# Refining a nanobody against GroES, variant by variant

The starting design is a 118-residue nanobody that meets its target, the co-chaperonin GroES from an uncultured virus, through all three CDR loops.

Target sequence: MADAKLDFQPYGGWVILPNPAAKKRESGIILEDDVANKLRTNVLEVLAVGPDCRQTQVGDTVMVDPSSEAMIVHINEVSYLFVNEFQILGKF

Starting nanobody: QVQLVQSGGGLVQAGGSLRLSCAASVRLSNNYLLGWYRQAPGKQRELVADIDSAGDAFYADSGKGRFTISRDNAKNTVYLQMNRLKPEDTAVYYCHAVNILFGGNGAWGQGTQVTVSS

Residues are numbered sequentially along each chain, not by an antibody scheme. CDR1 gathers around target E69, CDR2 touches target R25, I72 and H74, and CDR3 lies along target T41, between K24 and P66.

All structures and binding outcomes here are computed, not measured. Each variant is built from, and compared with, the best design so far: the incumbent.

## 1. L101R

The L101R variant is predicted to engage the target far less strongly than the incumbent. In CDR3, L101 packs against target N42 and P66 while its backbone hydrogen-bonds to T41. The arginine variant has no reliable pose, but a long, charged side chain plausibly fits this spot poorly.

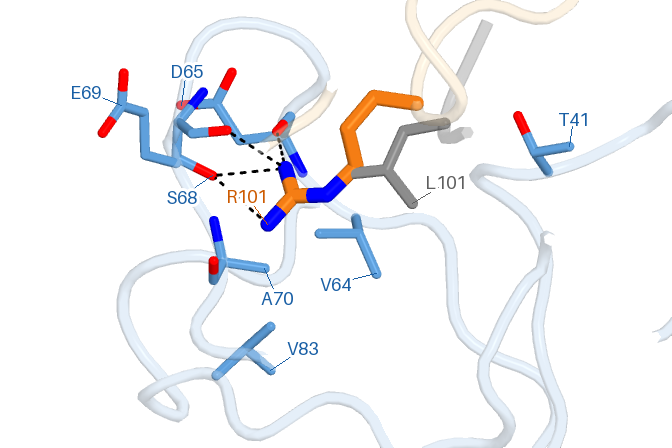
L101R near target T41, D65 and S68, with the old side chain gray, the new one orange and target residues blue. Dashes in these pictures mark polar contacts in a single prediction; the text counts only contacts that most of the models share.

## 2. D52S, D56N and G104N

Together, D52S, D56N and G104N greatly weaken predicted binding. The CDR2 aspartates rest on target I72 and H74, while the G104 backbone bonds to target K24 and A36. Two negative charges and a flexible glycine go at once, and no dependable pose emerges, so no single replacement can be blamed.

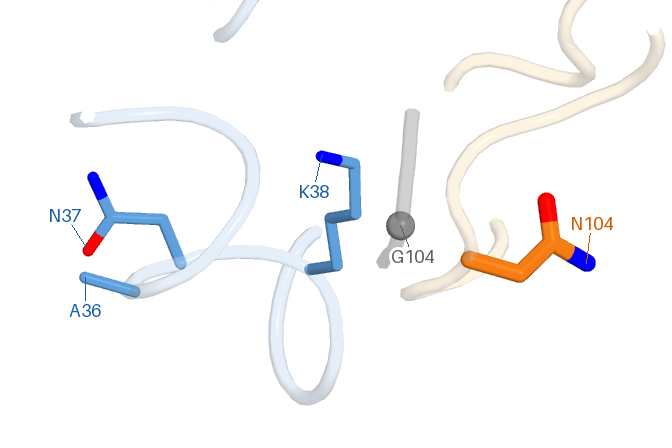
G104N beside target A36, N37 and K38.

## 3. G103L

The model estimates that G103L leaves binding about unchanged. Where the CDR3 glycine only grazes the surface, leucine packs on target K24 and T41. Binder D56 gains a salt bridge to target R25, but binder F102 and G104 lose backbone bonds to target K24. Gains and losses may cancel, and the incumbent stays.

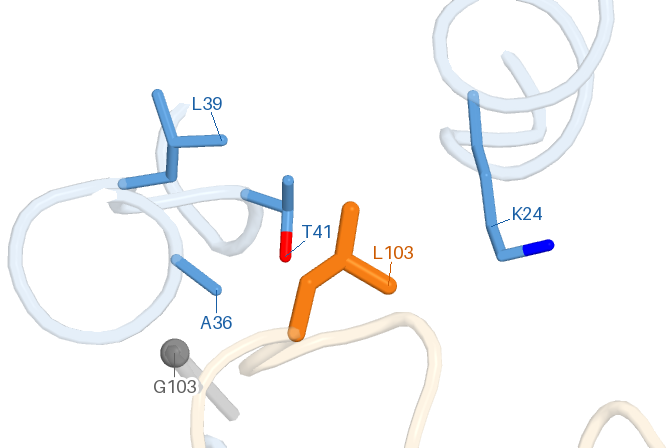
G103L with target K24, A36, L39 and T41.

## 4. I100Y

The I100Y variant is expected to bind less strongly than the incumbent. Tyrosine keeps isoleucine's packing on target P20 and L81 and also reaches A21 and I72. However, binder F102 and G104 lose their backbone bonds to target K24, suggesting that the bulky ring displaces the rest of CDR3.

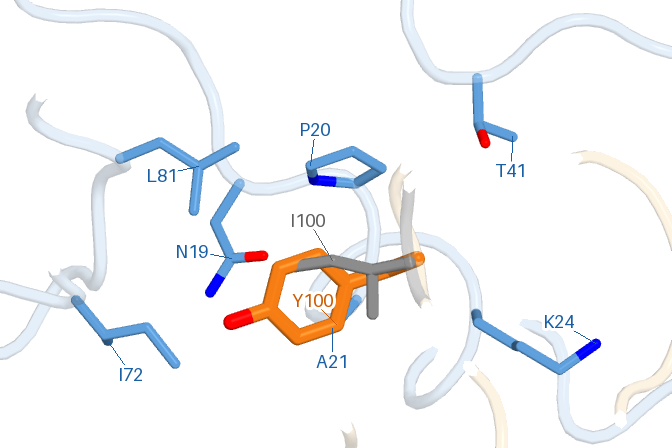
I100Y among target P20, A21, I72 and L81.

## 5. S29A, I100Y and G104A

Combining S29A, I100Y and G104A weakens predicted binding. The replacements remove a hydroxyl beside target E69, enlarge position 100 and restrict the backbone at 104. The new contacts are too uncertain to read, although I100Y is already unfavorable alone.

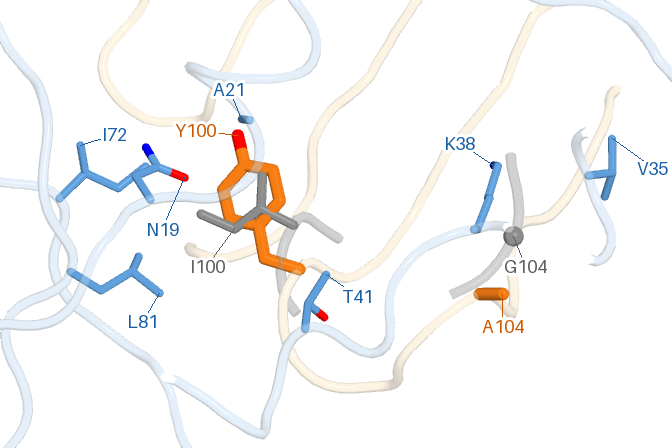
I100Y and G104A with target A21, V35, K38 and L81.

## 6. L101V, F102I and G103Y

The model estimates that L101V, F102I and G103Y together diminish binding. Binder L101 and F102 both pack on target P66 and bond to T41 through their backbones. Two beta-branched residues followed by a large ring could distort this stretch, but without a trustworthy pose the cause remains open.

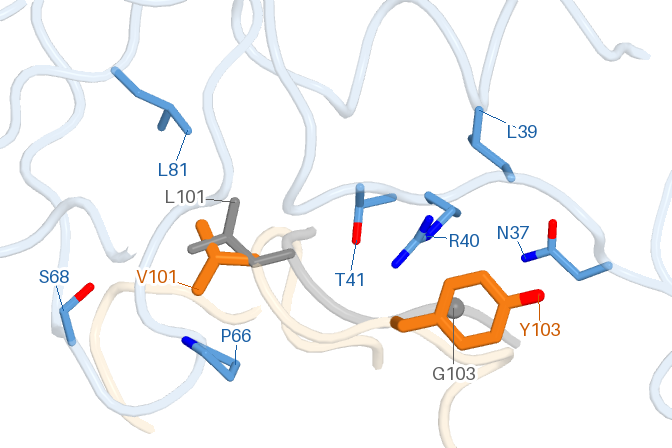
L101V and G103Y with target L39, T41, P66 and L81.

## 7. N105D

The N105D variant is predicted to engage the target more strongly, and becomes the incumbent. The CDR3 asparagine hydrogen-bonds to target D33, whereas aspartate merely brushes target A36.

The pose shifts, perhaps because the like charges repel. Framework residues Y37 and R45 now contact target E32, and framework Q44 packs on target L31, while binder D50 loses its salt bridge to target R25. Any benefit seems to come from this rearrangement.

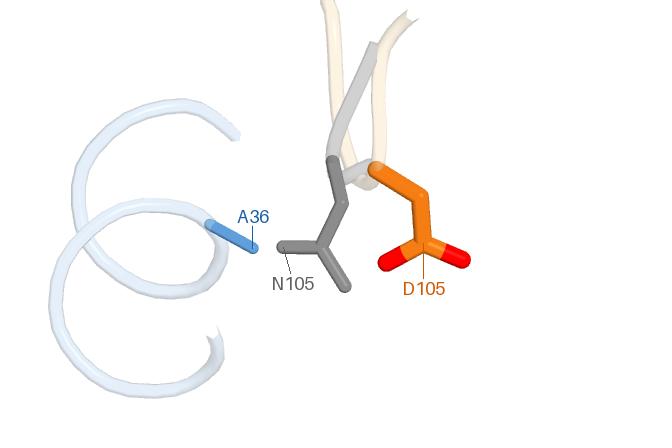
N105D near target A36, with the old binder laid onto the new pose.

## 8. F58I, I100V and G103F

Together, F58I, I100V and G103F greatly improve predicted binding, and all are carried into the new incumbent. The pose moves again, giving up the recent framework contacts while binder Y37 finds target K24 and I30.

Binder position 58 moves from target K23 and I30 to R25. The smaller V100 packs on target P20, A21 and L81 and restores a backbone bond to T41. Where glycine offers only a backbone bond to target L39, F103 covers target P20, A21, L31, L39 and T41. Burying this largely nonpolar patch is a plausible gain, though this variant cannot apportion the credit.

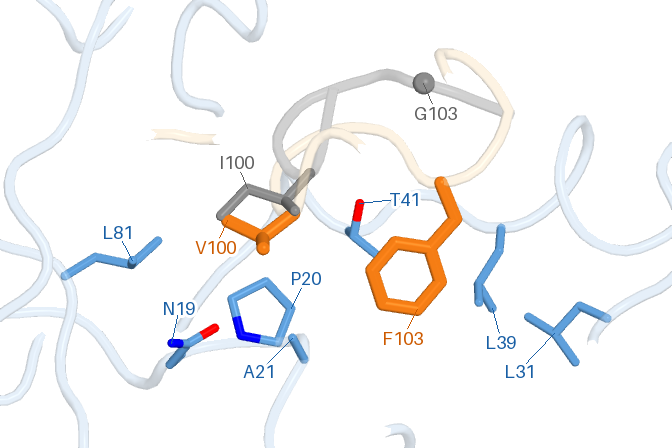
I100V and G103F among target P20, A21, L31, L39 and L81.

## 9. L101A

The model estimates that L101A sharply diminishes binding. The leucine now packs on target N42, P66 and L81, and the alanine variant finds no convincing pose. Since arginine also fares badly here, the site appears to need both bulk and nonpolar character.

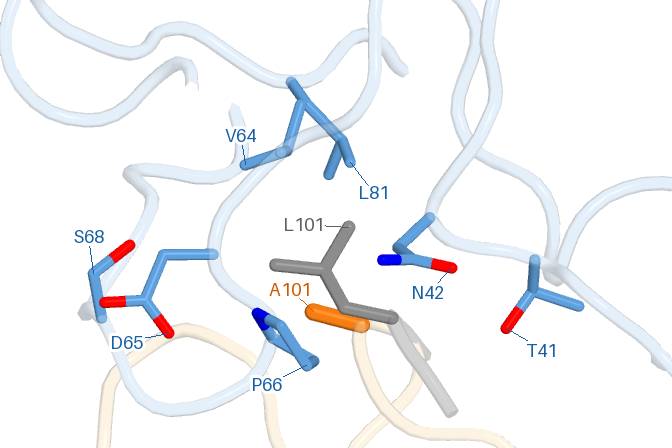
L101A near target N42, P66 and L81, with the variant laid onto the earlier design's pose.

## 10. N31Y

The N31Y variant is expected to bind far less strongly than the incumbent. This CDR1 asparagine hydrogen-bonds to the backbone of target S68 and A70. Tyrosine bonds to S68 and packs on A70 and L81, but binder S29 and N30 lose contacts with target E69. The ring probably pushes CDR1 out of place.

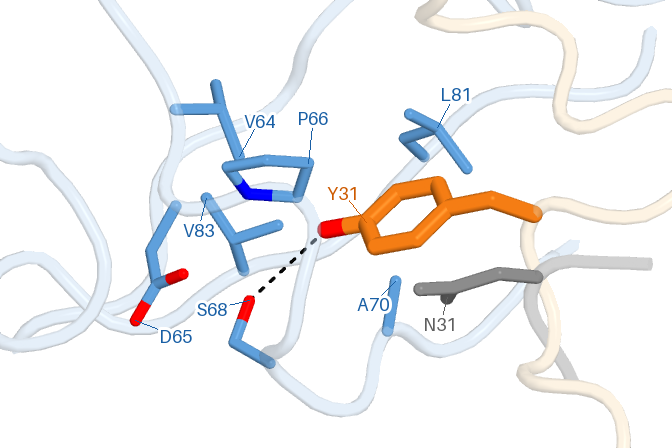
N31Y with target P66, S68, A70 and L81.

## 11. R27K

R27K has little effect on predicted binding and is not kept. The CDR1 arginine forms a salt bridge with target E69, while lysine makes no lasting contact. That bridge seems dispensable, as ion pairs exposed to water often are.

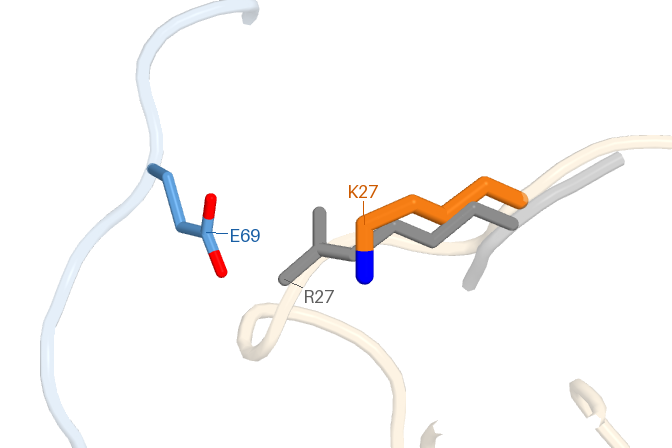
R27K and target E69.

## 12. D56Y

The model estimates that D56Y leaves binding about the same, so the aspartate stays. Tyrosine gives up the salt bridge to target R25 but retains the backbone bond to R25 and the packing on target H74. Those shared contacts may matter more than the charge.

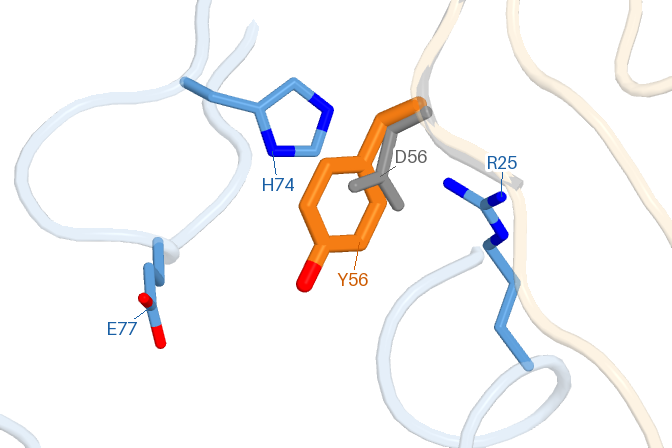
D56Y with target R25, H74 and E77.

## 13. L33F

The L33F variant is predicted to engage the target less strongly than the incumbent. In CDR1, leucine packs on target R25; phenylalanine does too, and adds target A21. The contacts do not explain the decline, though crowding is possible.

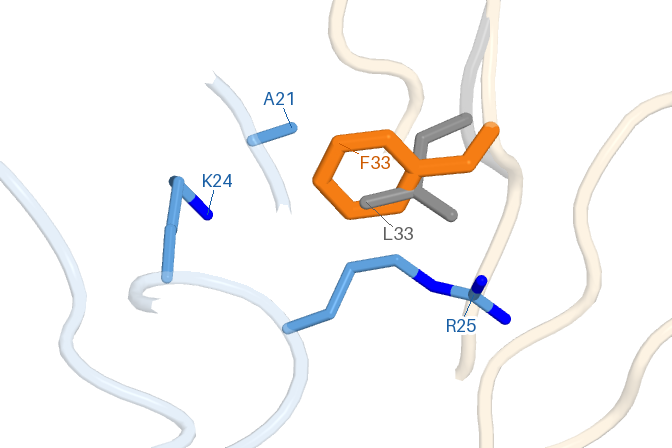
L33F beside target A21, K24 and R25.

## 14. F102D

F102D improves predicted binding and gives a new incumbent. In this pose, either residue holds the target only through a backbone bond to T41, while binder N31 gains a bond to the backbone of target P66. Exchanging an idle hydrophobic ring for a water-friendly carboxylate may help the loops settle.

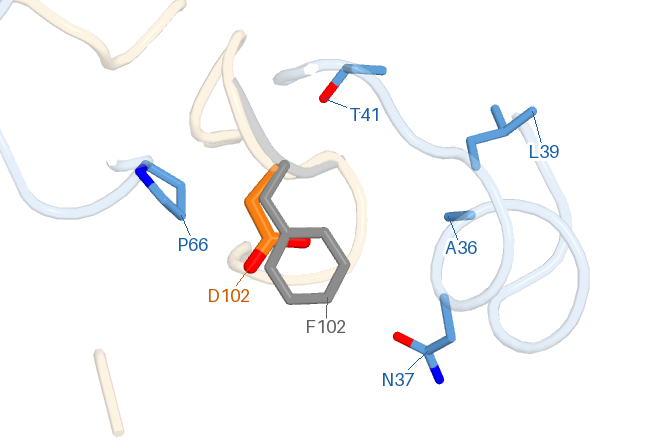
F102D with target N37, L39, T41 and P66.

## 15. S29Y

The model estimates that S29Y diminishes binding. Serine and tyrosine both pack on target E69, but binder N31 trades its bond to target P66 for packing on E69. The added bulk may nudge CDR1 away from its preferred hydrogen bonds.

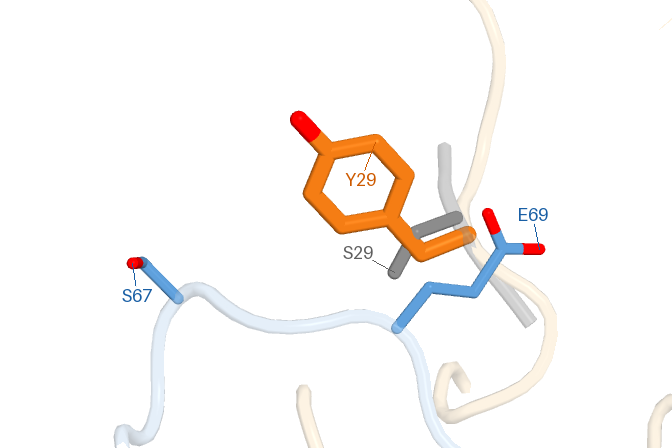
S29Y beside target S67 and E69.

## 16. F103G

The F103G variant is expected to bind far less strongly than the incumbent. The ring touches target P20, A21, K24, L31, A36, L39 and T41, whereas glycine holds no steady contact. Binder N31, R45 and D52 also lose contacts. This reversal isolates F103 and suggests that it anchors the pose.

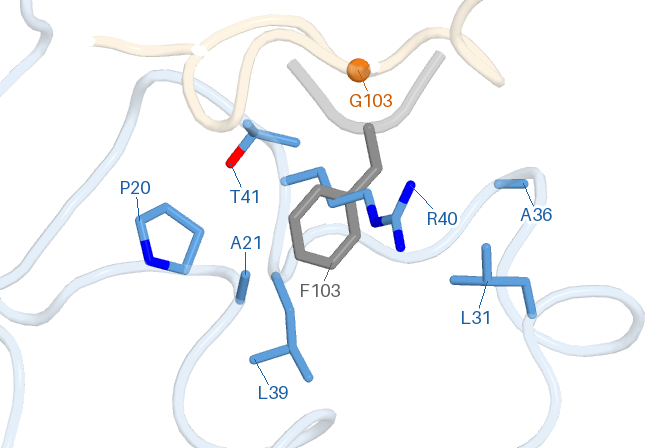
F103G among target P20, A21, L31, L39 and T41.

## 17. N30E, H96Q and G104L

Together, N30E, H96Q and G104L greatly weaken predicted binding. Binder N30 hydrogen-bonds to target E69, but glutamate scarcely reaches it, plausibly through charge repulsion. Positions 96 and 104 only skim the target before and after, and binder F103 loses target A36. The individual effects cannot be separated.

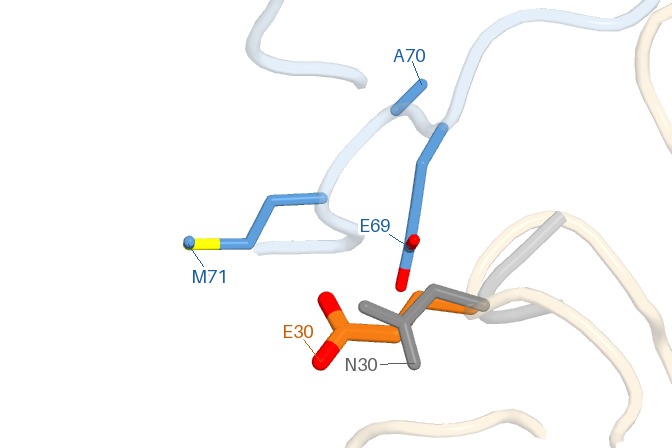
N30E near target E69, A70 and M71.

## 18. F103L

The model estimates that F103L diminishes binding. Leucine keeps target P20, A21, L39 and T41 and adds a backbone bond to T41, but no longer packs on K24, L31 or A36. It costs less than glycine does, consistent with partial filling of the patch.

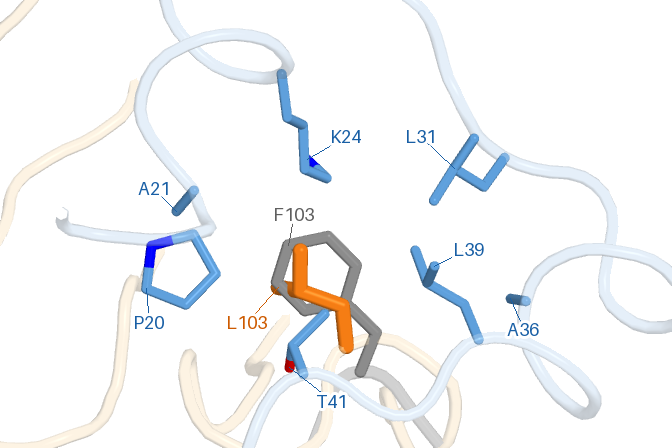
F103L among target P20, K24, L31, A36 and L39.

## The resulting design

The best design carries F58I, I100V, F102D, G103F and N105D. It is predicted to bind far better than the start, with a confidently modelled interface.

Final nanobody: QVQLVQSGGGLVQAGGSLRLSCAASVRLSNNYLLGWYRQAPGKQRELVADIDSAGDAIYADSGKGRFTISRDNAKNTVYLQMNRLKPEDTAVYYCHAVNVLDFGDGAWGQGTQVTVSS

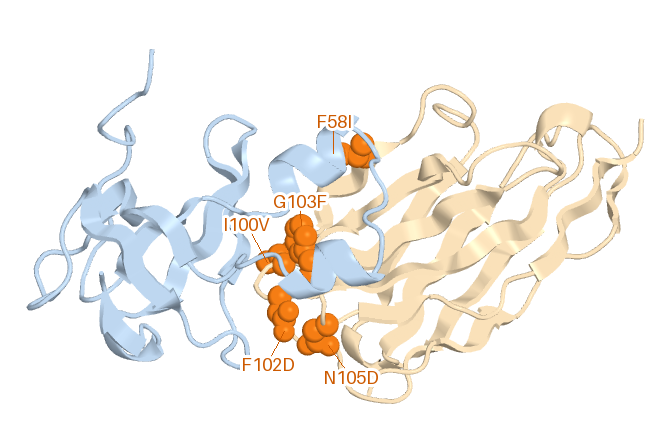
The whole final complex, with the target pale blue, the binder pale orange and side chains that differ from the start as orange spheres.

## What this target wants

The predictions favor a hydrophobic CDR3 core with its backbone bonded to target T41. Binder position 103 prefers phenylalanine, broad enough to span target P20, A21, L31 and L39. Position 101 prefers leucine against target N42, P66 and L81, and position 100 suits a compact aliphatic residue. Aspartate is favored at 102 and 105, apparently through indirect effects.

Around that core, the models favor small polar CDR1 residues: binder N31 bonding to the backbone of target P66, S68 and A70, with binder S29 and N30 against target E69. Binder D50, D52 and D56 surround target R25, and the framework packs on target I30, although the salt bridges from binder R27 and D56 each look optional.

The predictions disfavor larger aromatic residues at binder positions 29, 31, 33 and 100, charge or truncation at 101, and shrinking 103. Glycine is the cautious choice at 104, where every replacement is part of a losing combination but none is tested alone.